Side-chain edits in a minibinder against a ribbon-helix-helix protein

The starting design was a 64-residue minibinder with two helices, both lying against a ribbon-helix-helix domain-containing protein from Thermoprotei. The structures and binding effects described here all came from computation, and none was tested experimentally.

Target sequence: MKKRFGISISEDKYRVIDELSRKTNTARSLIVEKALEAYITAIKHKAEKHDCCGLIIVKYKKVSEEEITRKINKELVNAETHIHEGEVCVRIAYVKGSSDEIEKTITNLSSLVASVTFVPLD

Starting binder sequence: SQTELLERMAPQYAAAVIVAAAAKNALEEEEEEDDEDTEELRKMGEEAEEYADNLQDVLKIMMG

In silico complex, binder last:
């Protein structure tokens, strides 16, 4: 039996969670339950050096693809996708390797663009 | 696939949203003067909200 408690979130963020639920065919409650596991994973990623995997997400504009590519350690990248929406581009790289090498890549990218996000998946 | 990426991103986004909301609720219940404990809670909530906002921007682009 599920335990129930309440929190207050903004309507904008609620709608994003609702859209994610529809796009992934996953109940909102299950997304929230998995959020607890995701929080634990993020803590472990920051705590110690380890072999890990995750998504490096870069949002940018007015920066060349070549400049972005030079900041990425290609040996870490297993798959990559690019999304272009007008002047805004998003690059999502699935990386596997040591947490140290992943953090170095994040730091390198952060020196070039303002929006670098990491989603741990281990 | 894009659906697989959304599935992997959704839990982390939700975690950040929940942490930010929990921090705001706790701060609203604390009507007392600012102190070091209140500052720590505020900082935690701001960091979670920034993370959620960054990921939200990407998610909105992906979902159209």
């Amino acid at each position: 039996m599920k335990k129930r408690f309440g929190i207050s979130i903004s309507e904008d963020k609620y709608r994003v969670i609702d859209e994610l639920s529809r796009k992934t065919n996953t109940a909102r409650s299950l997304i929230v339950e998995k959020a607890l596991e995701a929080y634990i994973t993020a803590i472990k990623h920051k705590a110690e050096k380890h072999d890990c995997c995750g998504l490096i997400i870069v949002k940018y504009k007015k920066v060349s693809e070549e400049e972005i590519t030079r900041k990425i350690n290609k040996e870490l990248v297993n798959a990559e996708t690019h999304i272009h929406e007008g002047e805004v581009c998003v690059r999502i790289a699935y990386v596997k390797g040591s947490s140290d090498e992943i953090e170095k890549t994040i730091t390198n990218l952060s020196s070039l663009v303002a929006s670098v996000t990491f989603v741990p998946l281990d | 696939s894009q659906t697989e990426l959304l599935e992997r991103m959704a839990p982390q986004y939700a975690a950040a949203v929940i942490v930010a909301a929990a921090a705001k609720n706790a701060l609203e219940e604390e009507e007392e003067e600012d102190d070091e404990d209140t500052e720590e809670l505020r900082k935690m909530g701001e960091e979670a909200e920034e993370y959620a906002d960054n990921l939200q921007d990407v998610l909105k682009i992906m979902m159209g």

The binder's first helix touched a largely hydrophobic surface that included target Ile7, Ile17, Leu20, Val32 and Ala35. Its second helix rested on target Val16, Leu20 and strand residues such as Ile57, Val90 and Ile92, with salt bridges to target Asp12, Lys13 and Lys59. Each mutant was built from the best design so far, called the parent sequence. Residues below belong to the binder unless marked as the target's.

With Tyr13Phe, Ala15Ser and Leu55Met, the first mutant likely ranked above the parent sequence. Phe13 kept the old tyrosine's contacts with target Val16 and Ile17 and added target Lys13, so this greasy patch may have had no use for a hydroxyl. Ser15 still sat against target Ala35, while Met55 only grazed target Val119, which the leucine had pressed against. Elsewhere, Ala52 and Gln56 picked up target Lys13. No single edit could be credited, and all three were carried forward.

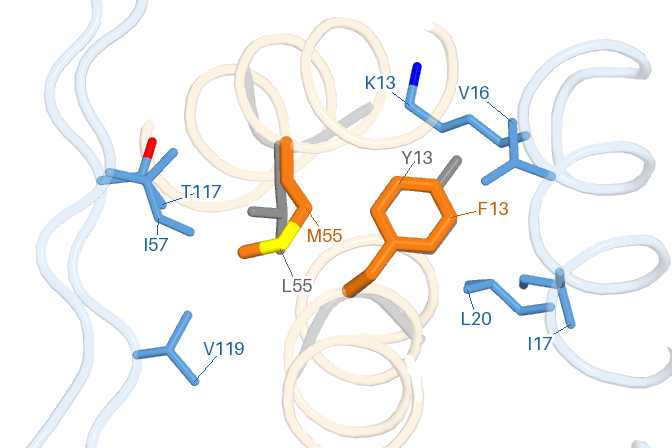
Tyr13Phe and Leu55Met near target Val16, Ile17 and Val119, with old side chains gray, new ones orange and target residues blue. Throughout, dashed lines are the polar contacts of just the one model drawn; the discussion ignores those that don't recur across predictions.

Once Leu6Phe and Asn25Trp were made, binding was expected to fall sharply. Leu6 had rested on target Leu20 and Lys23, and Asn25 had just brushed target Phe5 and Gly6. The mutant could not be placed reliably on the target, so crowding by the larger rings was only a guess. The parent sequence stayed.

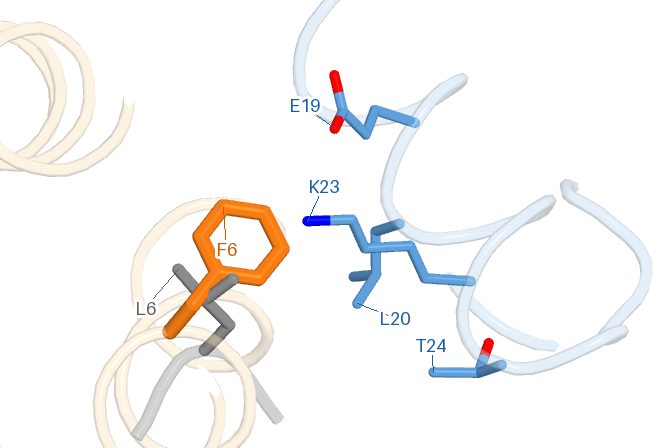
Leu6Phe with target Glu19, Leu20, Lys23 and Thr24.

For the Ala52Asp and Asp57Glu mutant, binding probably deteriorated badly, and the pair was dropped. Ala52 had lain against target Lys13, and Asp57 had formed a salt bridge with target Lys59. Acids beside lysines look reasonable, but both new side chains were larger and may not have fitted. No trustworthy complex emerged to check this.

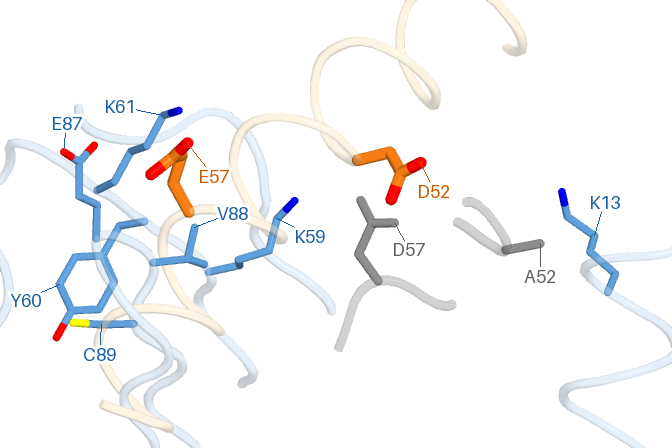
Ala52Asp and Asp57Glu laid onto the earlier design's pose, near target Lys13 and Lys59.

In simulations, the Met9Asp and Pro11Tyr mutant bound far less favorably than the parent sequence and was discarded. Its position on the target was uncertain. Met9 had contacted target Ile57, where a charge would plausibly be costly to bury, though replacing the compact Pro11 beside target Lys34 could also have mattered.

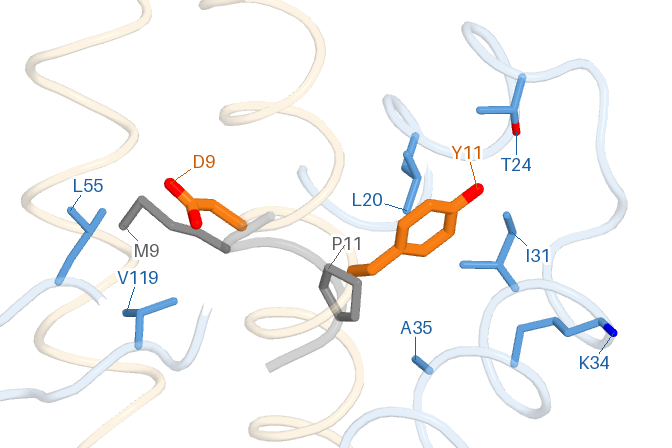
Pro11Tyr and Met9Asp with target residues including Lys34, Leu55 and Val119.

Introducing Ala22Met and Leu59Val decreased the predicted affinity. Met22 reached target Phe5, whereas the alanine had only skimmed target Ile7. Leu59 had spanned target Val16 and Leu20, but the shorter valine held only Leu20. That loss, perhaps together with valine's poorer fit in a helix, may have outweighed the gain. Neither edit was kept.

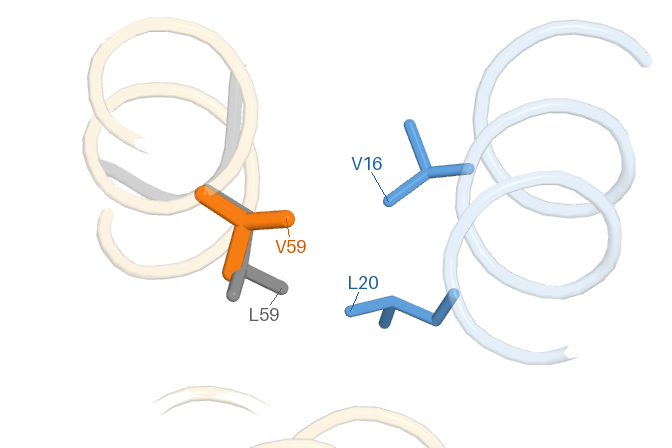
Leu59Val with target Val16 and Leu20.

The Asp53Glu and Met63Asn mutant came out much weaker than the parent sequence in the modeling, with no dependable binding arrangement, and was set aside. Asp53 had paired with target Lys13, and Met63 had stretched across target Glu19, Leu20 and Lys23. A longer acid could have upset the salt bridge, and a short amide would cover that surface poorly.

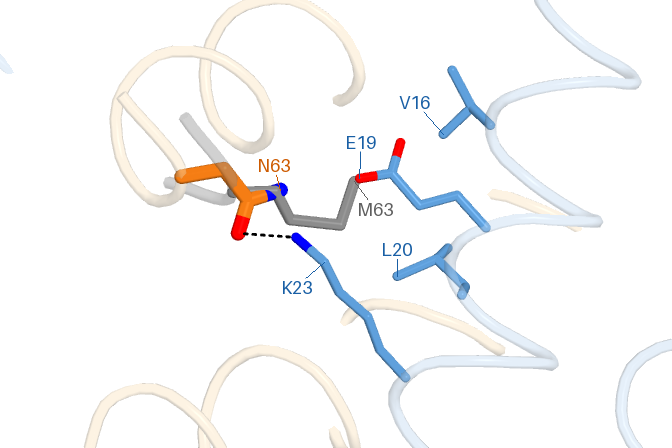
Met63Asn with target Val16, Glu19, Leu20 and Lys23.

With Glu7Asp, Ser15Ala and Ile18Val, the binder likely ranked below the parent sequence, which was retained. Position 15 touched target Ala35 either way. Asp7 and Val18, each one carbon shorter than before, nearly lost hold of target Thr24 and Val32 respectively, suggesting that reach mattered at one or both sites.

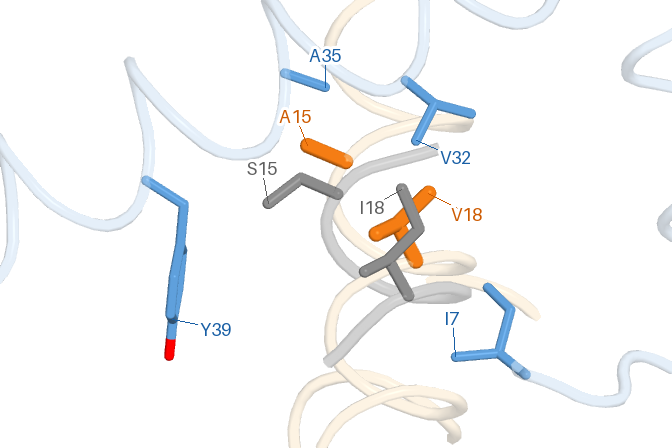
Ile18Val and Ser15Ala with target Ile7, Val32, Ala35 and Tyr39.

After Glu7Thr, Asn25His and Met63Asn, binding was expected to decrease, and these edits went no further. Thr7 scarcely reached target Thr24, although His25 settled against target Phe5. Asn63 traded methionine's broad contact for a hydrogen bond to target Lys23, probably a poor exchange. Since Asn63 allowed a defined complex here, it may not have been the sole cause of the larger drop seen with Asp53Glu.

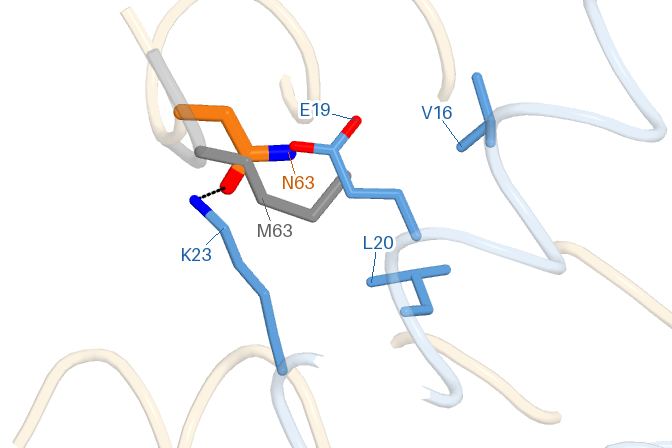
Met63Asn beside target Glu19, Leu20 and Lys23.

For the Gln12His and Ala14Tyr mutant, binding probably improved. His12 kept glutamine's contacts with target Val119 and Pro120, added target Ala38 and hydrogen-bonded to the backbone of target Pro120. Ala14 had hardly touched anything, but Tyr14 lay against target Ile17, Leu20, Ile31 and Ala35 and hydrogen-bonded to the backbone of target Ser21. The ring appeared to fill an empty hydrophobic pocket. This mutant became the parent sequence.

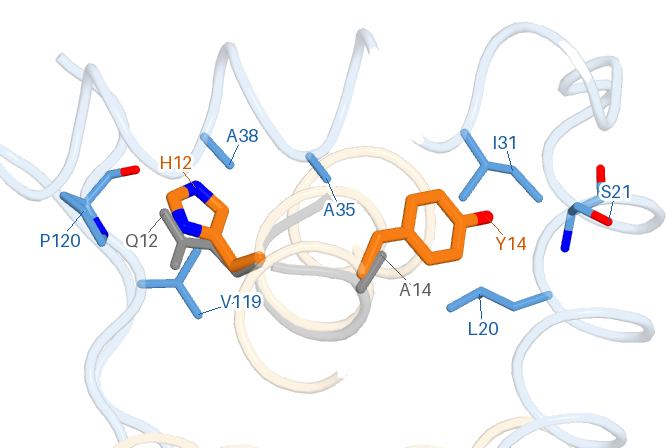
Ala14Tyr and Gln12His with target Leu20, Ser21, Ile31, Ala35, Ala38, Val119 and Pro120.

The simulated Glu49Asn, Ala52Gly and Leu59Met mutant bound much less favorably and was not adopted. Glu49 had been at the fringe of target Lys13, Ala52 against it, and Leu59 on target Val16 and Leu20. Glycine can loosen a helix and methionine lacks leucine's branched shape, but without a credible model of the complex the cause stayed open.

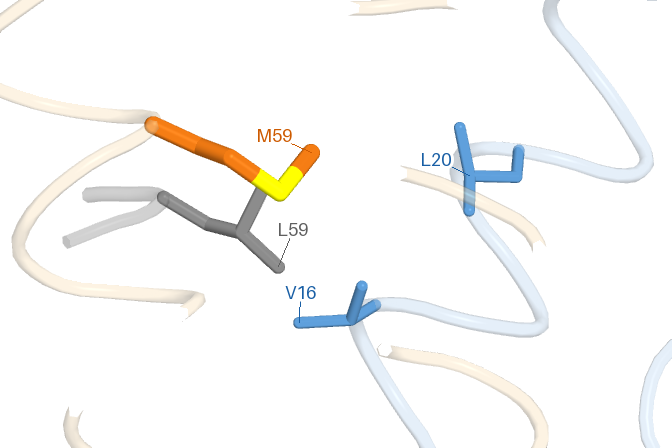
Leu59Met with target Val16 and Leu20.

Introducing Tyr14Ala, Glu46Arg and Asp53Asn lowered the computed affinity, so the parent sequence stood. Ala14 gave up the tyrosine's hydrogen bond and only brushed target Ile31 and Ala35. Asn53 replaced the salt bridge to target Lys13 with a neutral hydrogen bond, while position 46 had no lasting contact either way. The emptied pocket and the lost charge pair were both plausible costs.

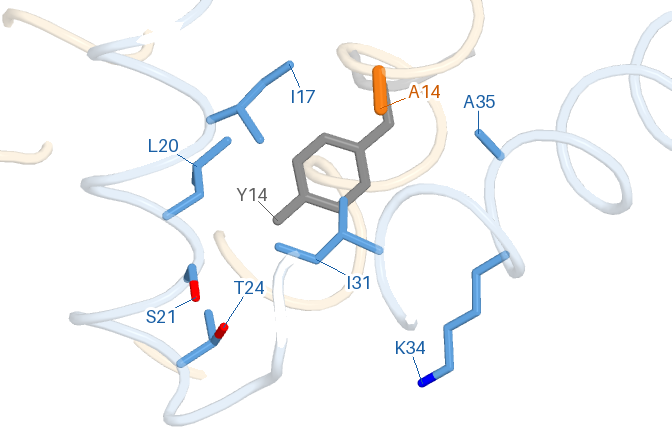
Tyr14Ala with target Ile17, Leu20, Ser21, Ile31 and Ala35.

The mutant carrying Tyr14Ala, Thr38Ala and Gln56Glu was assessed as a weaker binder in the models and was also left behind. The pocket was vacated again, and position 38 stayed off the interface. Gln56 had hydrogen-bonded to target Lys13 and touched target Val16. Glu56 made a salt bridge to that lysine but put a negative charge near target Asp12, which may have offset the benefit.

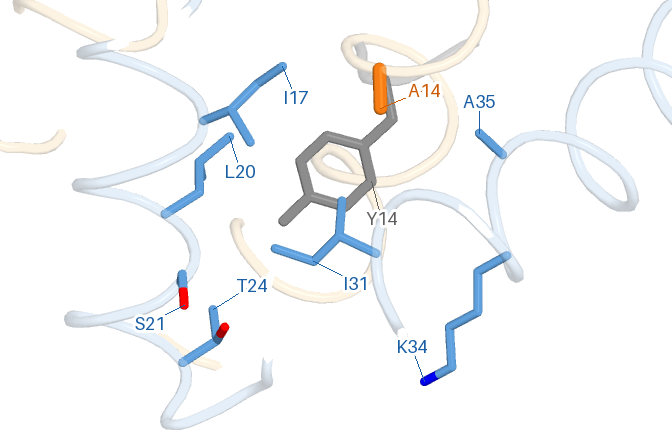
Tyr14Ala among target residues including Ile17, Leu20, Ile31 and Ala35.

With Tyr14Ala and Leu59Gln, the binder likely ranked far below the parent sequence, and the pair was rejected. The other Tyr14Ala mutants had still docked in a defined way, but this one did not. That pointed toward an added cost from putting polar glutamine where leucine had covered target Val16 and Leu20.

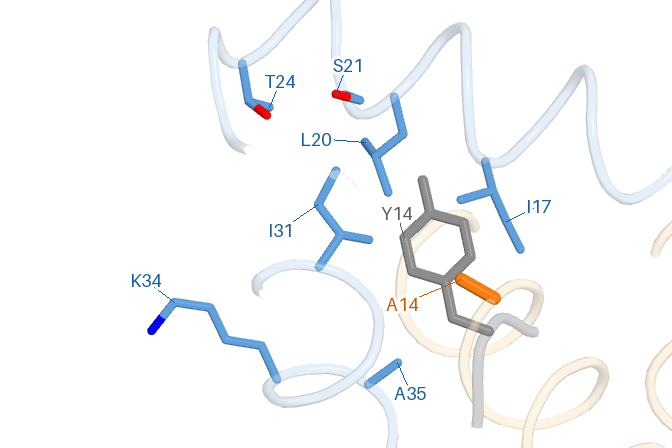
Tyr14Ala near target Leu20, Ser21, Thr24 and Ile31.

Once Arg8Leu, Ala21Gly and Gly64Asn were in place, binding was expected to increase. Arg8 had touched only target Leu121, whereas Leu8 also met target Leu55, a natural match among nonpolar side chains. Asn64 gave the previously unengaged C-terminus a hydrogen bond to target Glu85. Gly21 mostly surrendered alanine's contact with target Ile7, but neighboring Ala22 gained target Phe5, perhaps because the helix could settle closer. All three edits entered the parent sequence.

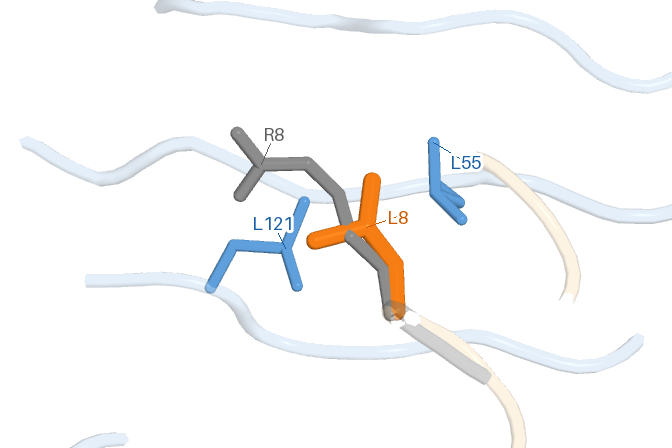
Arg8Leu with target Leu55 and Leu121.

For the Leu8Arg, Thr38Ser and Asn64Gly mutant, binding probably worsened. Arg8 lost target Leu55, Gly64 lost the bond to target Glu85, and position 38 again made no steady contact. Because Gly21 remained, this suggested that Leu8, Asn64 or both had contributed to the preceding gain. The parent sequence kept them.

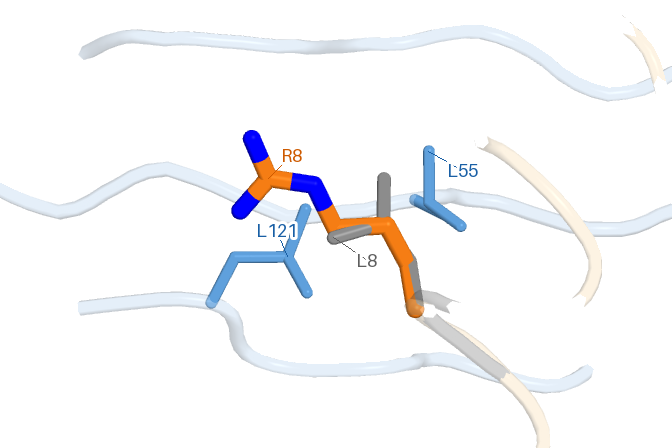
Leu8Arg with target Leu55 and Leu121.

In simulations, the Leu6Ile, Glu7Pro and Val17Leu mutant bound far less favorably and was abandoned. Positions 6 and 7 let go of target Leu20, Lys23 and Thr24. Leu17 touched target Val16 instead of the Ile9, Lys13 and Ile17 that valine had reached, and Leu8, Phe13 and Ala52 lost contacts too. Such widespread change suggested a displaced helix, possibly because proline disrupted its backbone or the larger Leu17 pushed it aside.

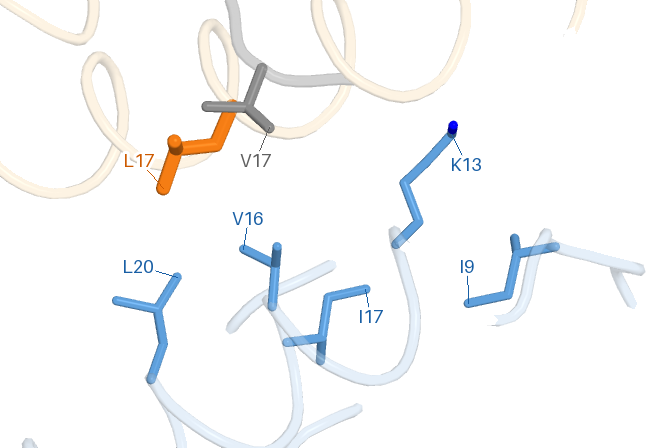
Val17Leu with target Ile9, Lys13, Val16, Ile17 and Leu20.

Introducing Gly21Glu, Glu49Leu and Tyr51Phe reduced the predicted affinity, and none was kept. Glu49 had formed a salt bridge with target Lys13 in this parent sequence, which leucine could not do. Phe51 stayed on target Thr117 but lost both the contact with target Phe118 and the hydrogen bond to its backbone. Glu21 gained contact with target Ile7 and Ser8, while Ala22 came off target Phe5. The lost polar interactions offered a likely explanation.

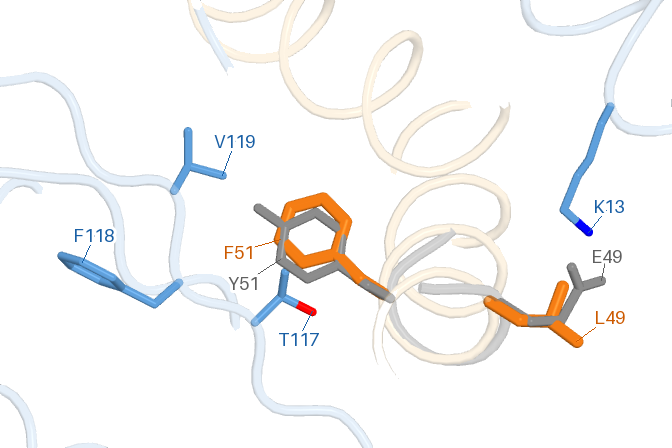
Tyr51Phe and Glu49Leu with target Lys13, Thr117, Phe118 and Val119.

Modeled binding of the Leu6Phe, Tyr14Phe and Gly21Gln mutant was much weaker than that of the parent sequence, which remained in place. Phe6 kept target Leu20 but lost Lys23, and Phe14 held target Ile17 and Ile31 but lost Leu20 and Ala35. Gln21 hydrogen-bonded to the backbone of target Ser8, yet Leu5, Glu7 and Ala52 all lost contacts. Extra bulk at position 6 or 21 may have shifted the binder, so the missing hydroxyl could not be singled out.

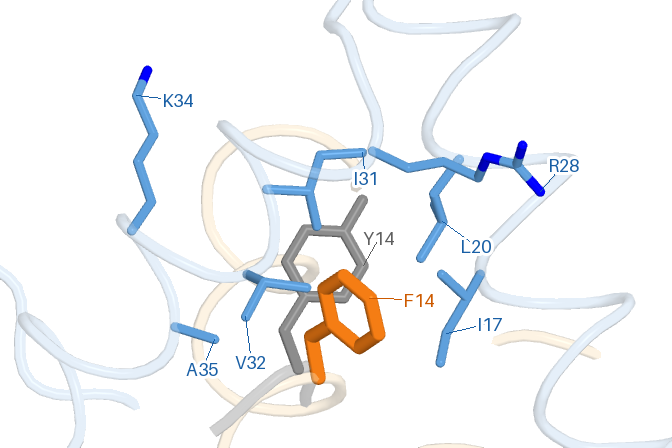
Tyr14Phe with target Ile17, Leu20, Ile31 and Ala35.

With Ala10Lys, Pro11Ala and Val58Ile, the binder likely ranked far below the parent sequence, and the edits were discarded. No convincing bound structure was found. Ala10 had sat on target Leu20, Pro11 on target Lys34, and Val58 on target Ile57 and Val90. A long, charged lysine against leucine was the most obvious suspect, though the other edits could not be cleared.

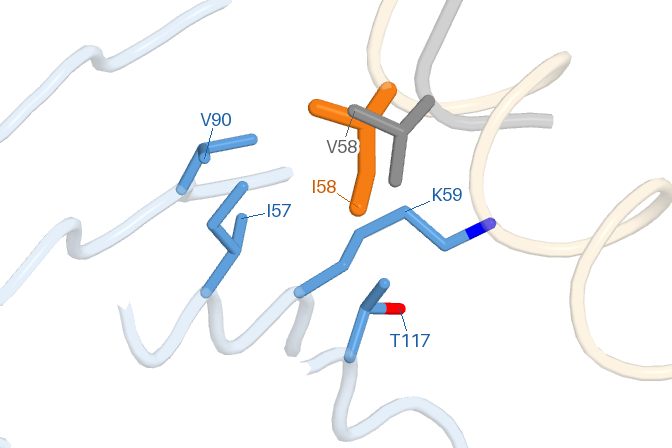
Val58Ile with target Ile57, Lys59, Val90 and Thr117.

The best design overall was the mutant that added Arg8Leu, Ala21Gly and Gly64Asn to the previously retained Gln12His, Tyr13Phe, Ala14Tyr, Ala15Ser and Leu55Met. It was predicted to bind far better than the start, and its interface was modeled with confidence.

Final binder sequence: SQTELLELMAPHFYSAVIVAGAAKNALEEEEEEDDEDTEELRKMGEEAEEYADNMQDVLKIMMN

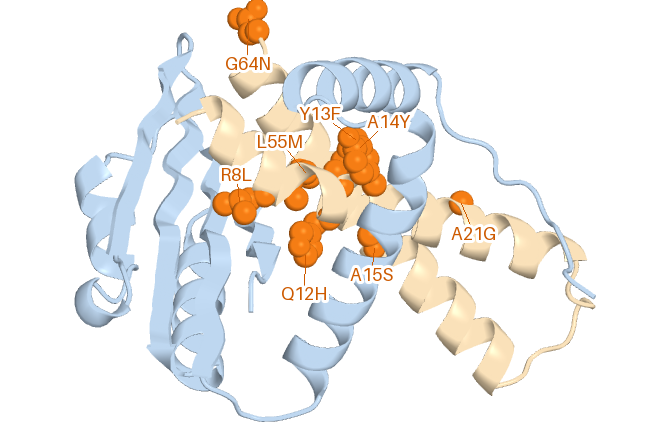
The whole final complex, with the target pale blue, the binder pale orange and side chains that differ from the start as orange spheres.

Taken together, the predictions favored close hydrophobic coverage of the target helices, although edits always came in groups and each preference remained an inference. Tyr14 filled the pocket of target Ile17, Leu20, Ile31 and Ala35. Its hydrogen bond to target Ser21 was absent from the final model, so the filling looked like the steadier feature. Phe13 and Val17 covered target Ile17, while Leu6, Ala10, Leu59 and Met63 surrounded target Leu20. Every mutant that replaced Leu6 or Leu59 fared worse, even with another hydrophobic residue. Along the target strands, the favored design used nonpolar Leu5, Leu8, Met9, Val58, Ile61 and Met62.

Around that core, the predictions favored polar groups with specific partners: acids at 49 and 53 for target Lys13, Asp57 for target Lys59, Lys60 and neutral Gln56 near target Asp12, and hydrogen bonds from His12, Tyr51 and Asn64 to target Pro120, Phe118 and Glu85. Positions 21 and 52 did best when small, as glycine and alanine. The changes to avoid, on this computed evidence, were charged or polar side chains on the hydrophobic patches, shorter ones at 7, 14, 18, 59 and 63, and proline at position 7.